# A nanobody against a Chloracidobacterium signal-transduction protein

The surface our binder covered ran from a short strand near the start of the target chain to a neighbouring helix and a loop rich in acidic residues. It offered exposed backbone, a few hydrophobic side chains and several charges. The target was a putative signal-transduction protein from Chloracidobacterium containing cAMP-binding and CBS domains, and the sequence used may be just one domain of it. All the structures and binding outcomes here were computed, not measured.

The target sequence: MTSDFDFISGDATVRQALELMNQTRVHCLIVLPRDEYDAHGIITDRDIVYKVIATGGNLDKAHVHQVMTKPMFFVEPLHDIRAIARLLRAHKLTRAPVVEVGKIIGIVSITDIIRHFR

The starting nanobody, 123 residues long: QVQLQESGGGLVQPGGSLRLSCAASGFTFSKSIMNWVRQAPGEGREWVSSILGSGKYTYYADSVKGRFTIARDNVKNTLYLLMDSLKSDDTAVYYCARGNPLTLRRPEFFESWGQGTQVTVSS

Residues are numbered sequentially along each chain, without an antibody numbering scheme.

In the starting model, the binder's CDR2 lay against the acidic loop, and its Y59 reached target F7, L32 and H40. Its CDR3 ran along target residues F5 to S9 and touched the helix. Each variant was built on the best design so far, which I'll call the reference.

## CDR2 and the acidic loop

The first variant combined Y57F in CDR2 with P101R in CDR3, and the result was a gain in predicted binding over the starting design. Binder Y57 had rested against target P33, E36 and H40 while hydrogen bonding to the backbone of D38. Phenylalanine gave up that bond and kept the packing, so the hydroxyl looked dispensable. Binder P101 had only grazed target S9, whereas R101 bonded to it through its backbone, perhaps helped by the removal of proline's constraints. Either mutation could have supplied the gain, and both were carried forward.

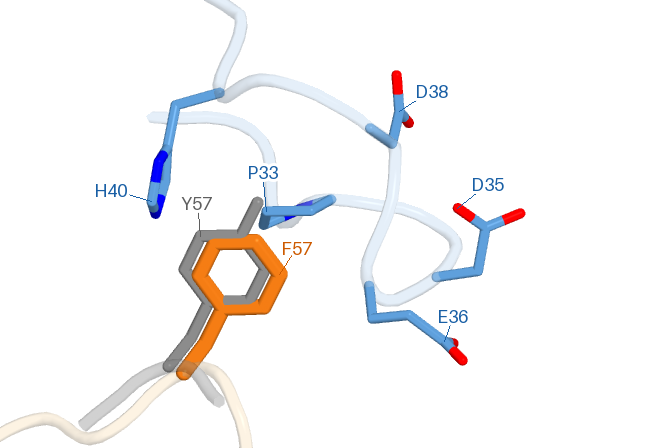
Y57F beside target P33, E36, D38 and H40, with the old side chain in gray, the new one in orange and target residues in blue. Throughout, dashed lines are the polar contacts of just the one model drawn; some don't hold up in repeat predictions, and the text doesn't count them.

For F57V with the CDR3 mutation T103V, predicted binding was far lower. Valine at 57 still met target P33 and E36 but no longer reached H40, and nearby, binder S54 lost its packing on E36 and binder K56 its hydrogen bond to that residue. Position 103 traded a hydrogen bond to the backbone of target F7 for contact with L20. Some new packing elsewhere did not compensate. My reading is that valine was too small to replace the ring, although the pair alone could not establish that. The reference stayed.

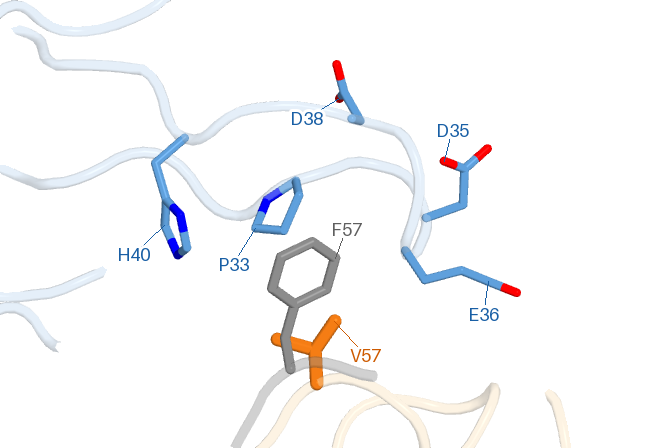
F57V with target P33, E36 and H40.

## CDR3 along the target strand

According to the prediction, the variant with R101K and T103V bound about as well as the reference. Lysine kept the bond to target S9, as you might expect of a bond made by the backbone. Valine again exchanged the hydrogen bond to target F7 for packing against L20, while binder L104 slipped off target L32. This parity made F57V the likelier cause of the previous loss. Neither mutation was kept here.

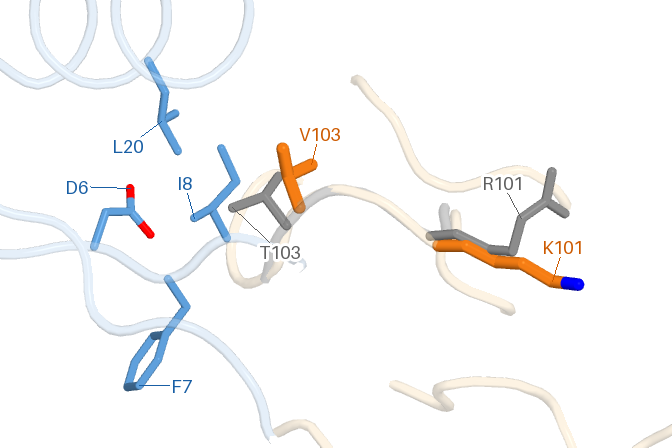
T103V and R101K, with target D6, F7, I8 and L20.

Next came T103I with R105K, which left the modelled binding essentially unchanged. Isoleucine has no hydroxyl to offer the backbone of target F7, and it found no lasting contact. Lysine at 105 still lay against F7 but lacked arginine's hydrogen bond to the backbone of target F5. Meanwhile, binder L102 picked up target D11. Apparently the two hydrogen bonds were worth little, or their loss was offset. The reference stood.

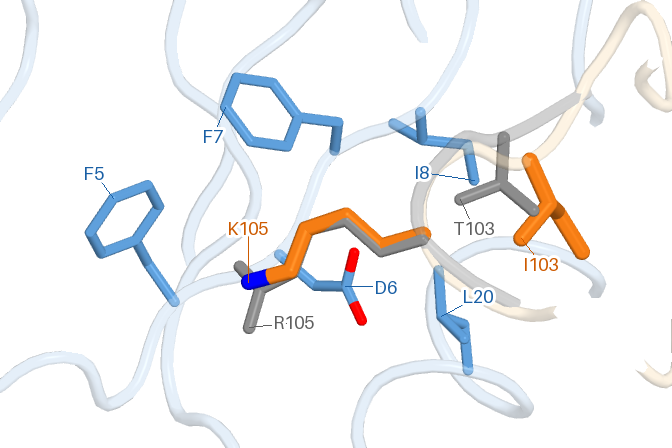
R105K and T103I, with target F5, D6, F7 and L20.

When G53P in CDR2 was tried together with R101K and T103V, the predicted result was parity with the reference. Neither glycine nor proline at 53 engaged the target steadily. Binder K101 now only brushed target S9, binder V103 only brushed F7 and L20, and binder L104 again let go of target L32. CDR2 seemed able to accommodate a rigid proline, but this variant was not adopted.

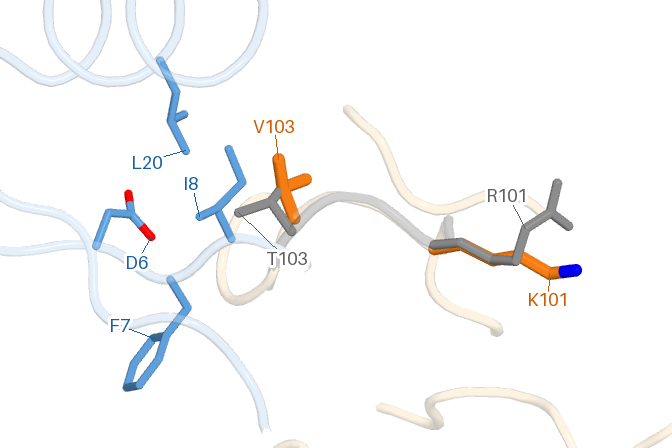
T103V and R101K in the variant also carrying G53P, with target D6, F7, I8 and L20.

## Around target F7 and L32

For L52T in CDR2 with L104V in CDR3, computed binding was far lower. Binder L104 had spanned target F7 and L32, and the shorter valine reached only F7. Binder L52 had lightly touched target L32 and P33, and threonine lost even that. Binder S54 also came away from target E36, and new packing against target D6 and L20 did not rescue the variant. Both mutations withdrew hydrophobic bulk from around L32, a plausible cause of the drop, and both were discarded.

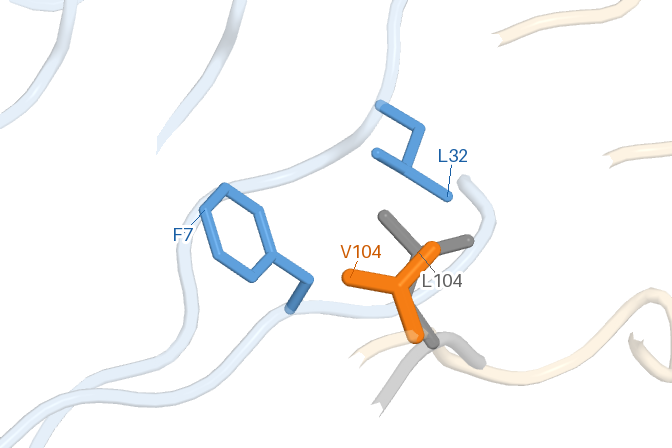
L104V with target F7 and L32.

The variant carrying L102I and L104Q was predicted to bind far worse than the reference. Binder L102 had made a backbone-to-backbone hydrogen bond with target S9 and nestled against A12 and Q16. Isoleucine retained only Q16, possibly because branching next to the backbone disturbed the local fit. Glutamine at 104 brought a polar amide to the greasy surface of target F7 and L32 and hardly engaged either. The blame could not be divided, and neither mutation was kept.

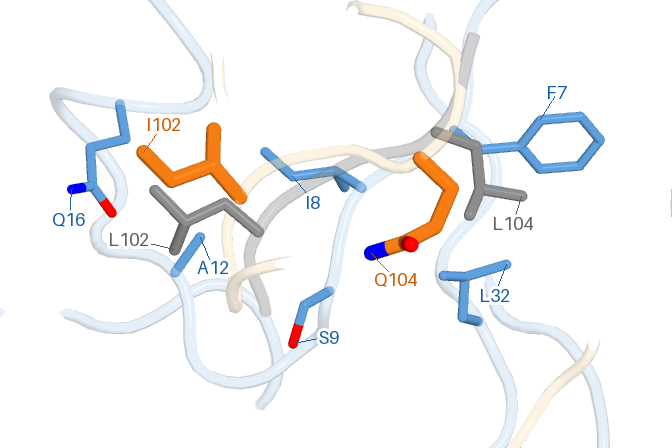
L102I and L104Q, with target F7, S9, A12, Q16 and L32.

Together, L52K, R101T and T103R made the predicted binding far worse. In the reference, these positions had respectively skimmed target L32 and P33, bonded to S9, and bonded to the backbone of F7. The variant could not be placed reliably on the target, so there were no new contacts to interpret. A charge beside hydrophobic L32, or a bulky arginine against the strand, might have been hard to accommodate. The reference was retained.

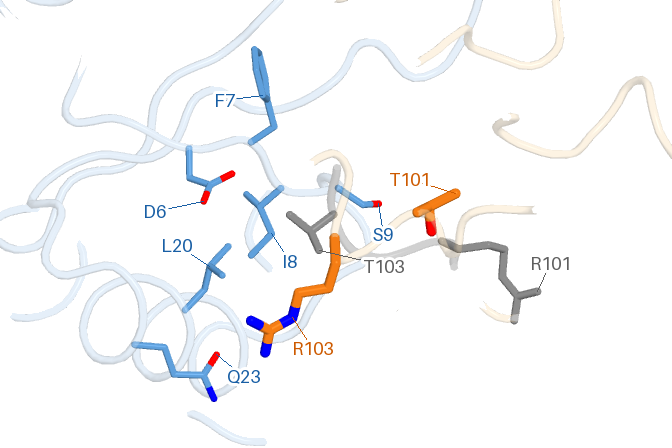
T103R and R101T laid onto the earlier design's pose, with target F7, S9, L20 and Q23.

## CDR3 between strand and helix

With G53P, T103V and the CDR3 mutation P107I, the result was a gain in predicted binding over the reference. The contacts did not explain it. Positions 53 and 107 had no stable contact before or after, V103 replaced a hydrogen bond with glancing contacts to target F7 and L20, and binder R101 lost its bond to target S9.

G53P and T103V had earlier given parity in the company of R101K, which pointed toward P107I without isolating it. Adding one proline and removing another may have changed the shapes the loops preferred. All three mutations entered the new reference.

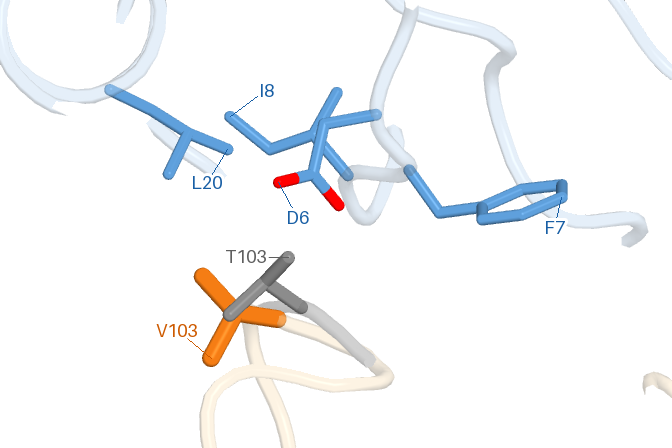
T103V with target D6, F7, I8 and L20.

For K56N, L102S and R106Y, expected binding was far lower, and no trustworthy arrangement of the complex emerged. In the reference, binder K56 had packed against target E36 and bonded to its backbone, and binder L102 had held target S9 and A12. Binder R106 had formed a salt bridge with target D6 while lying across L20 and T24 on the helix. Tyrosine cannot form that salt bridge, and serine offers little hydrophobic surface, so several attachments were probably weakened at once. The variant was dropped.

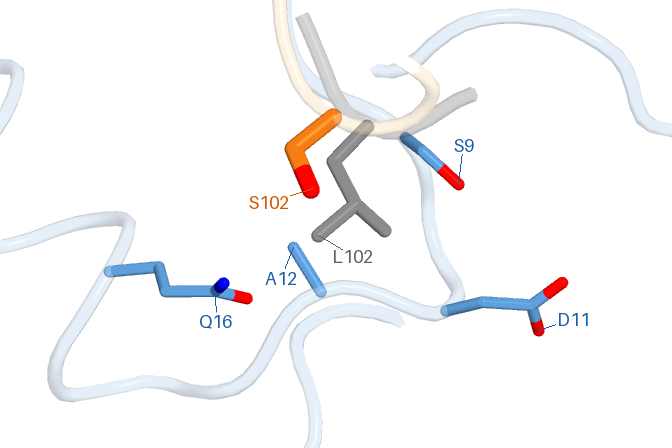
L102S with target S9, D11, A12 and Q16.

According to the prediction, the variant with R101K and F109Y bound better than the reference. Position 101 only grazed target S9 with either side chain. Binder F109, further along CDR3, had made no steady contact, but tyrosine hydrogen bonded to target Q23 on the helix. Over in CDR2, the backbone of binder T58 gained a bond to target K103.

A tyrosine hydroxyl suits a glutamine amide, and R101K had twice appeared in neutral variants, so I suspect F109Y, though it was never tried alone. Both mutations were carried forward.

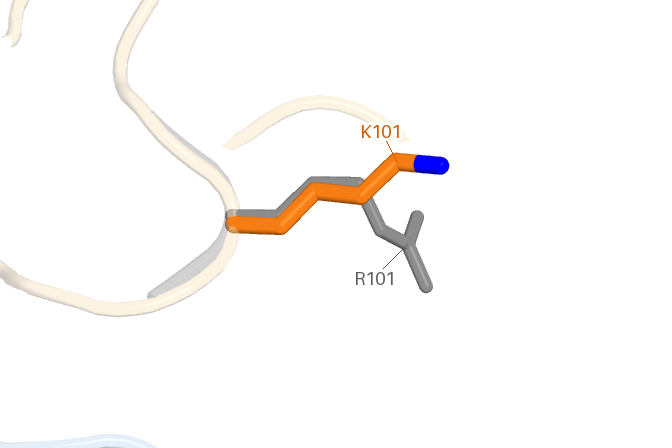
R101K, with no target residue near enough to be drawn.

The combination of I33W in CDR1 with L102M and R105E made the modelled binding far worse and left the binder's position uncertain. Binder I33 had just touched target L32, and binder L102 had sat at target S9 and A12. By now binder R105 had a salt bridge with target D6 as well as its contacts with F5 and F7.

Glutamate would put a negative charge beside that aspartate, whereas the lysine tolerated earlier had preserved the positive one. Repulsion was thus a reasonable suspect, but so were the bulky tryptophan and the altered shape at 102. None was kept.

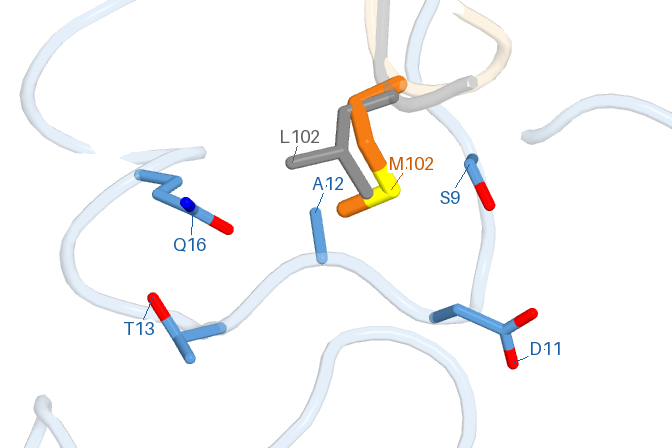
L102M laid onto the earlier design's pose, with target S9, D11, A12 and Q16.

## CDR2 around target H40

When L52I was paired with Y59T, the result was a large loss in predicted binding. Binder L52 had been resting on target P33, while binder Y59 covered target F7 and L32 and hydrogen bonded to H40. The variant gave no dependable model of the complex. Threonine has a hydroxyl, but it was probably too short to do either of tyrosine's jobs, and the different branching at 52 may have contributed. The reference stayed.

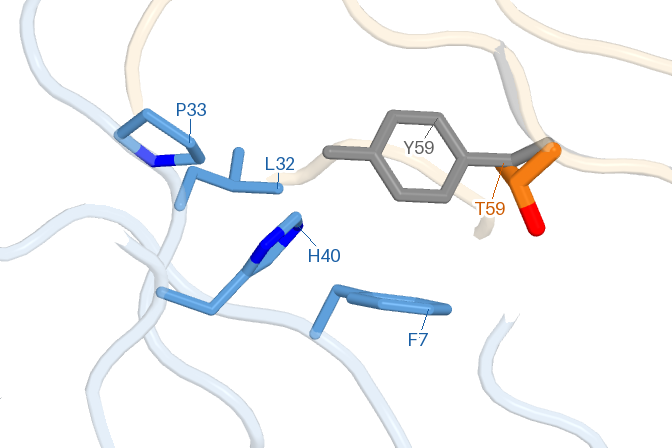
Y59T laid onto the earlier design's pose, with target F7, L32, P33 and H40.

For S54T with F57L, predicted binding was far lower. Binder S54 had packed against target E36, which threonine scarcely reached. Leucine at 57 kept target P33 and E36 but lost H40. Binder K56 also lost its bond to the E36 backbone, and binder R105 its packing on target D6. The changes around the acidic loop echoed those seen with valine at 57, suggesting that a flat aromatic ring fitted there in a way aliphatic side chains did not. Neither mutation was adopted.

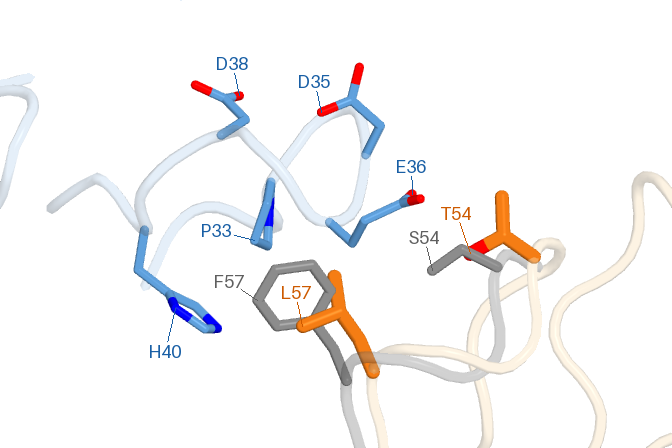
F57L and S54T, with target P33, E36 and H40.

The variant with Y59L and L102F was predicted to bind far worse than the reference, and it could not be docked convincingly. Leucine at 59 might still have touched target F7 and L32, but it could not reproduce tyrosine's hydrogen bond to H40. Phenylalanine at 102 may have been too large to sit by target A12 while preserving the backbone bond to S9. Both explanations remained conjecture, and the variant was set aside.

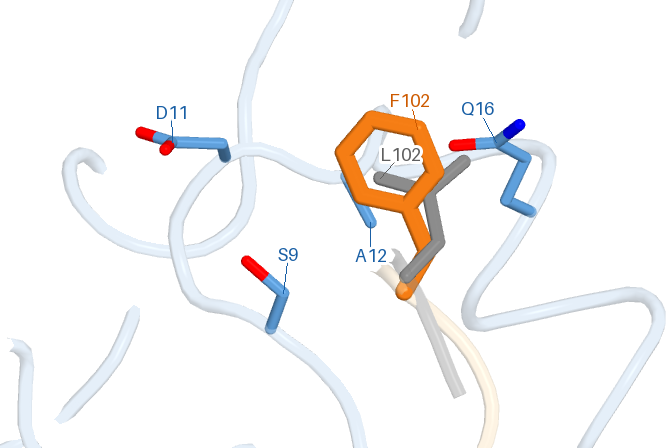
L102F with target S9, D11, A12 and Q16.

## The whole interface

The best design overall was the reference established by R101K and F109Y. Relative to the start it carried G53P, Y57F, P101K, T103V, P107I and F109Y. It was predicted to bind far better than the starting nanobody, with a confidently modelled interface.

Its sequence: QVQLQESGGGLVQPGGSLRLSCAASGFTFSKSIMNWVRQAPGEGREWVSSILPSGKFTYYADSVKGRFTIARDNVKNTLYLLMDSLKSDDTAVYYCARGNKLVLRRIEYFESWGQGTQVTVSS

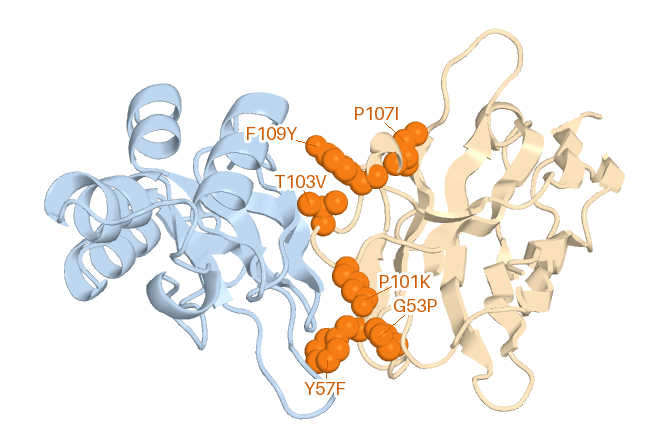
The final complex, with the target in pale blue, the binder in pale orange and the side chains that differ from the start as orange spheres.

So what did this target want? Because mutations always came in groups, the answer for any single position is an inference. In the binder's CDR2, the predictions favored an aromatic ring at 57 against target P33, E36 and H40, with binder S54 and K56 holding E36 and binder T58 bonding to target K103. They favored tyrosine at 59 and leucines at 52 and 104 to cover the hydrophobic patch of target F7, L32 and P33.

In CDR3, they also favored leucine at 102 beside target S9 and A12, positive side chains at 105 and 106 near target D6, and tyrosine at 109 to reach target Q23. There was more latitude at binder position 101, which took arginine or lysine, and at 103, which took threonine, valine or isoleucine. Proline at 53 and isoleucine at 107 accompanied a gain without steadily touching the target.

The predictions argued against replacing the rings at binder positions 57 and 59 with smaller side chains, shortening the leucines at 52 and 104 or making them polar, reshaping 102, and giving up positive charge beside target D6.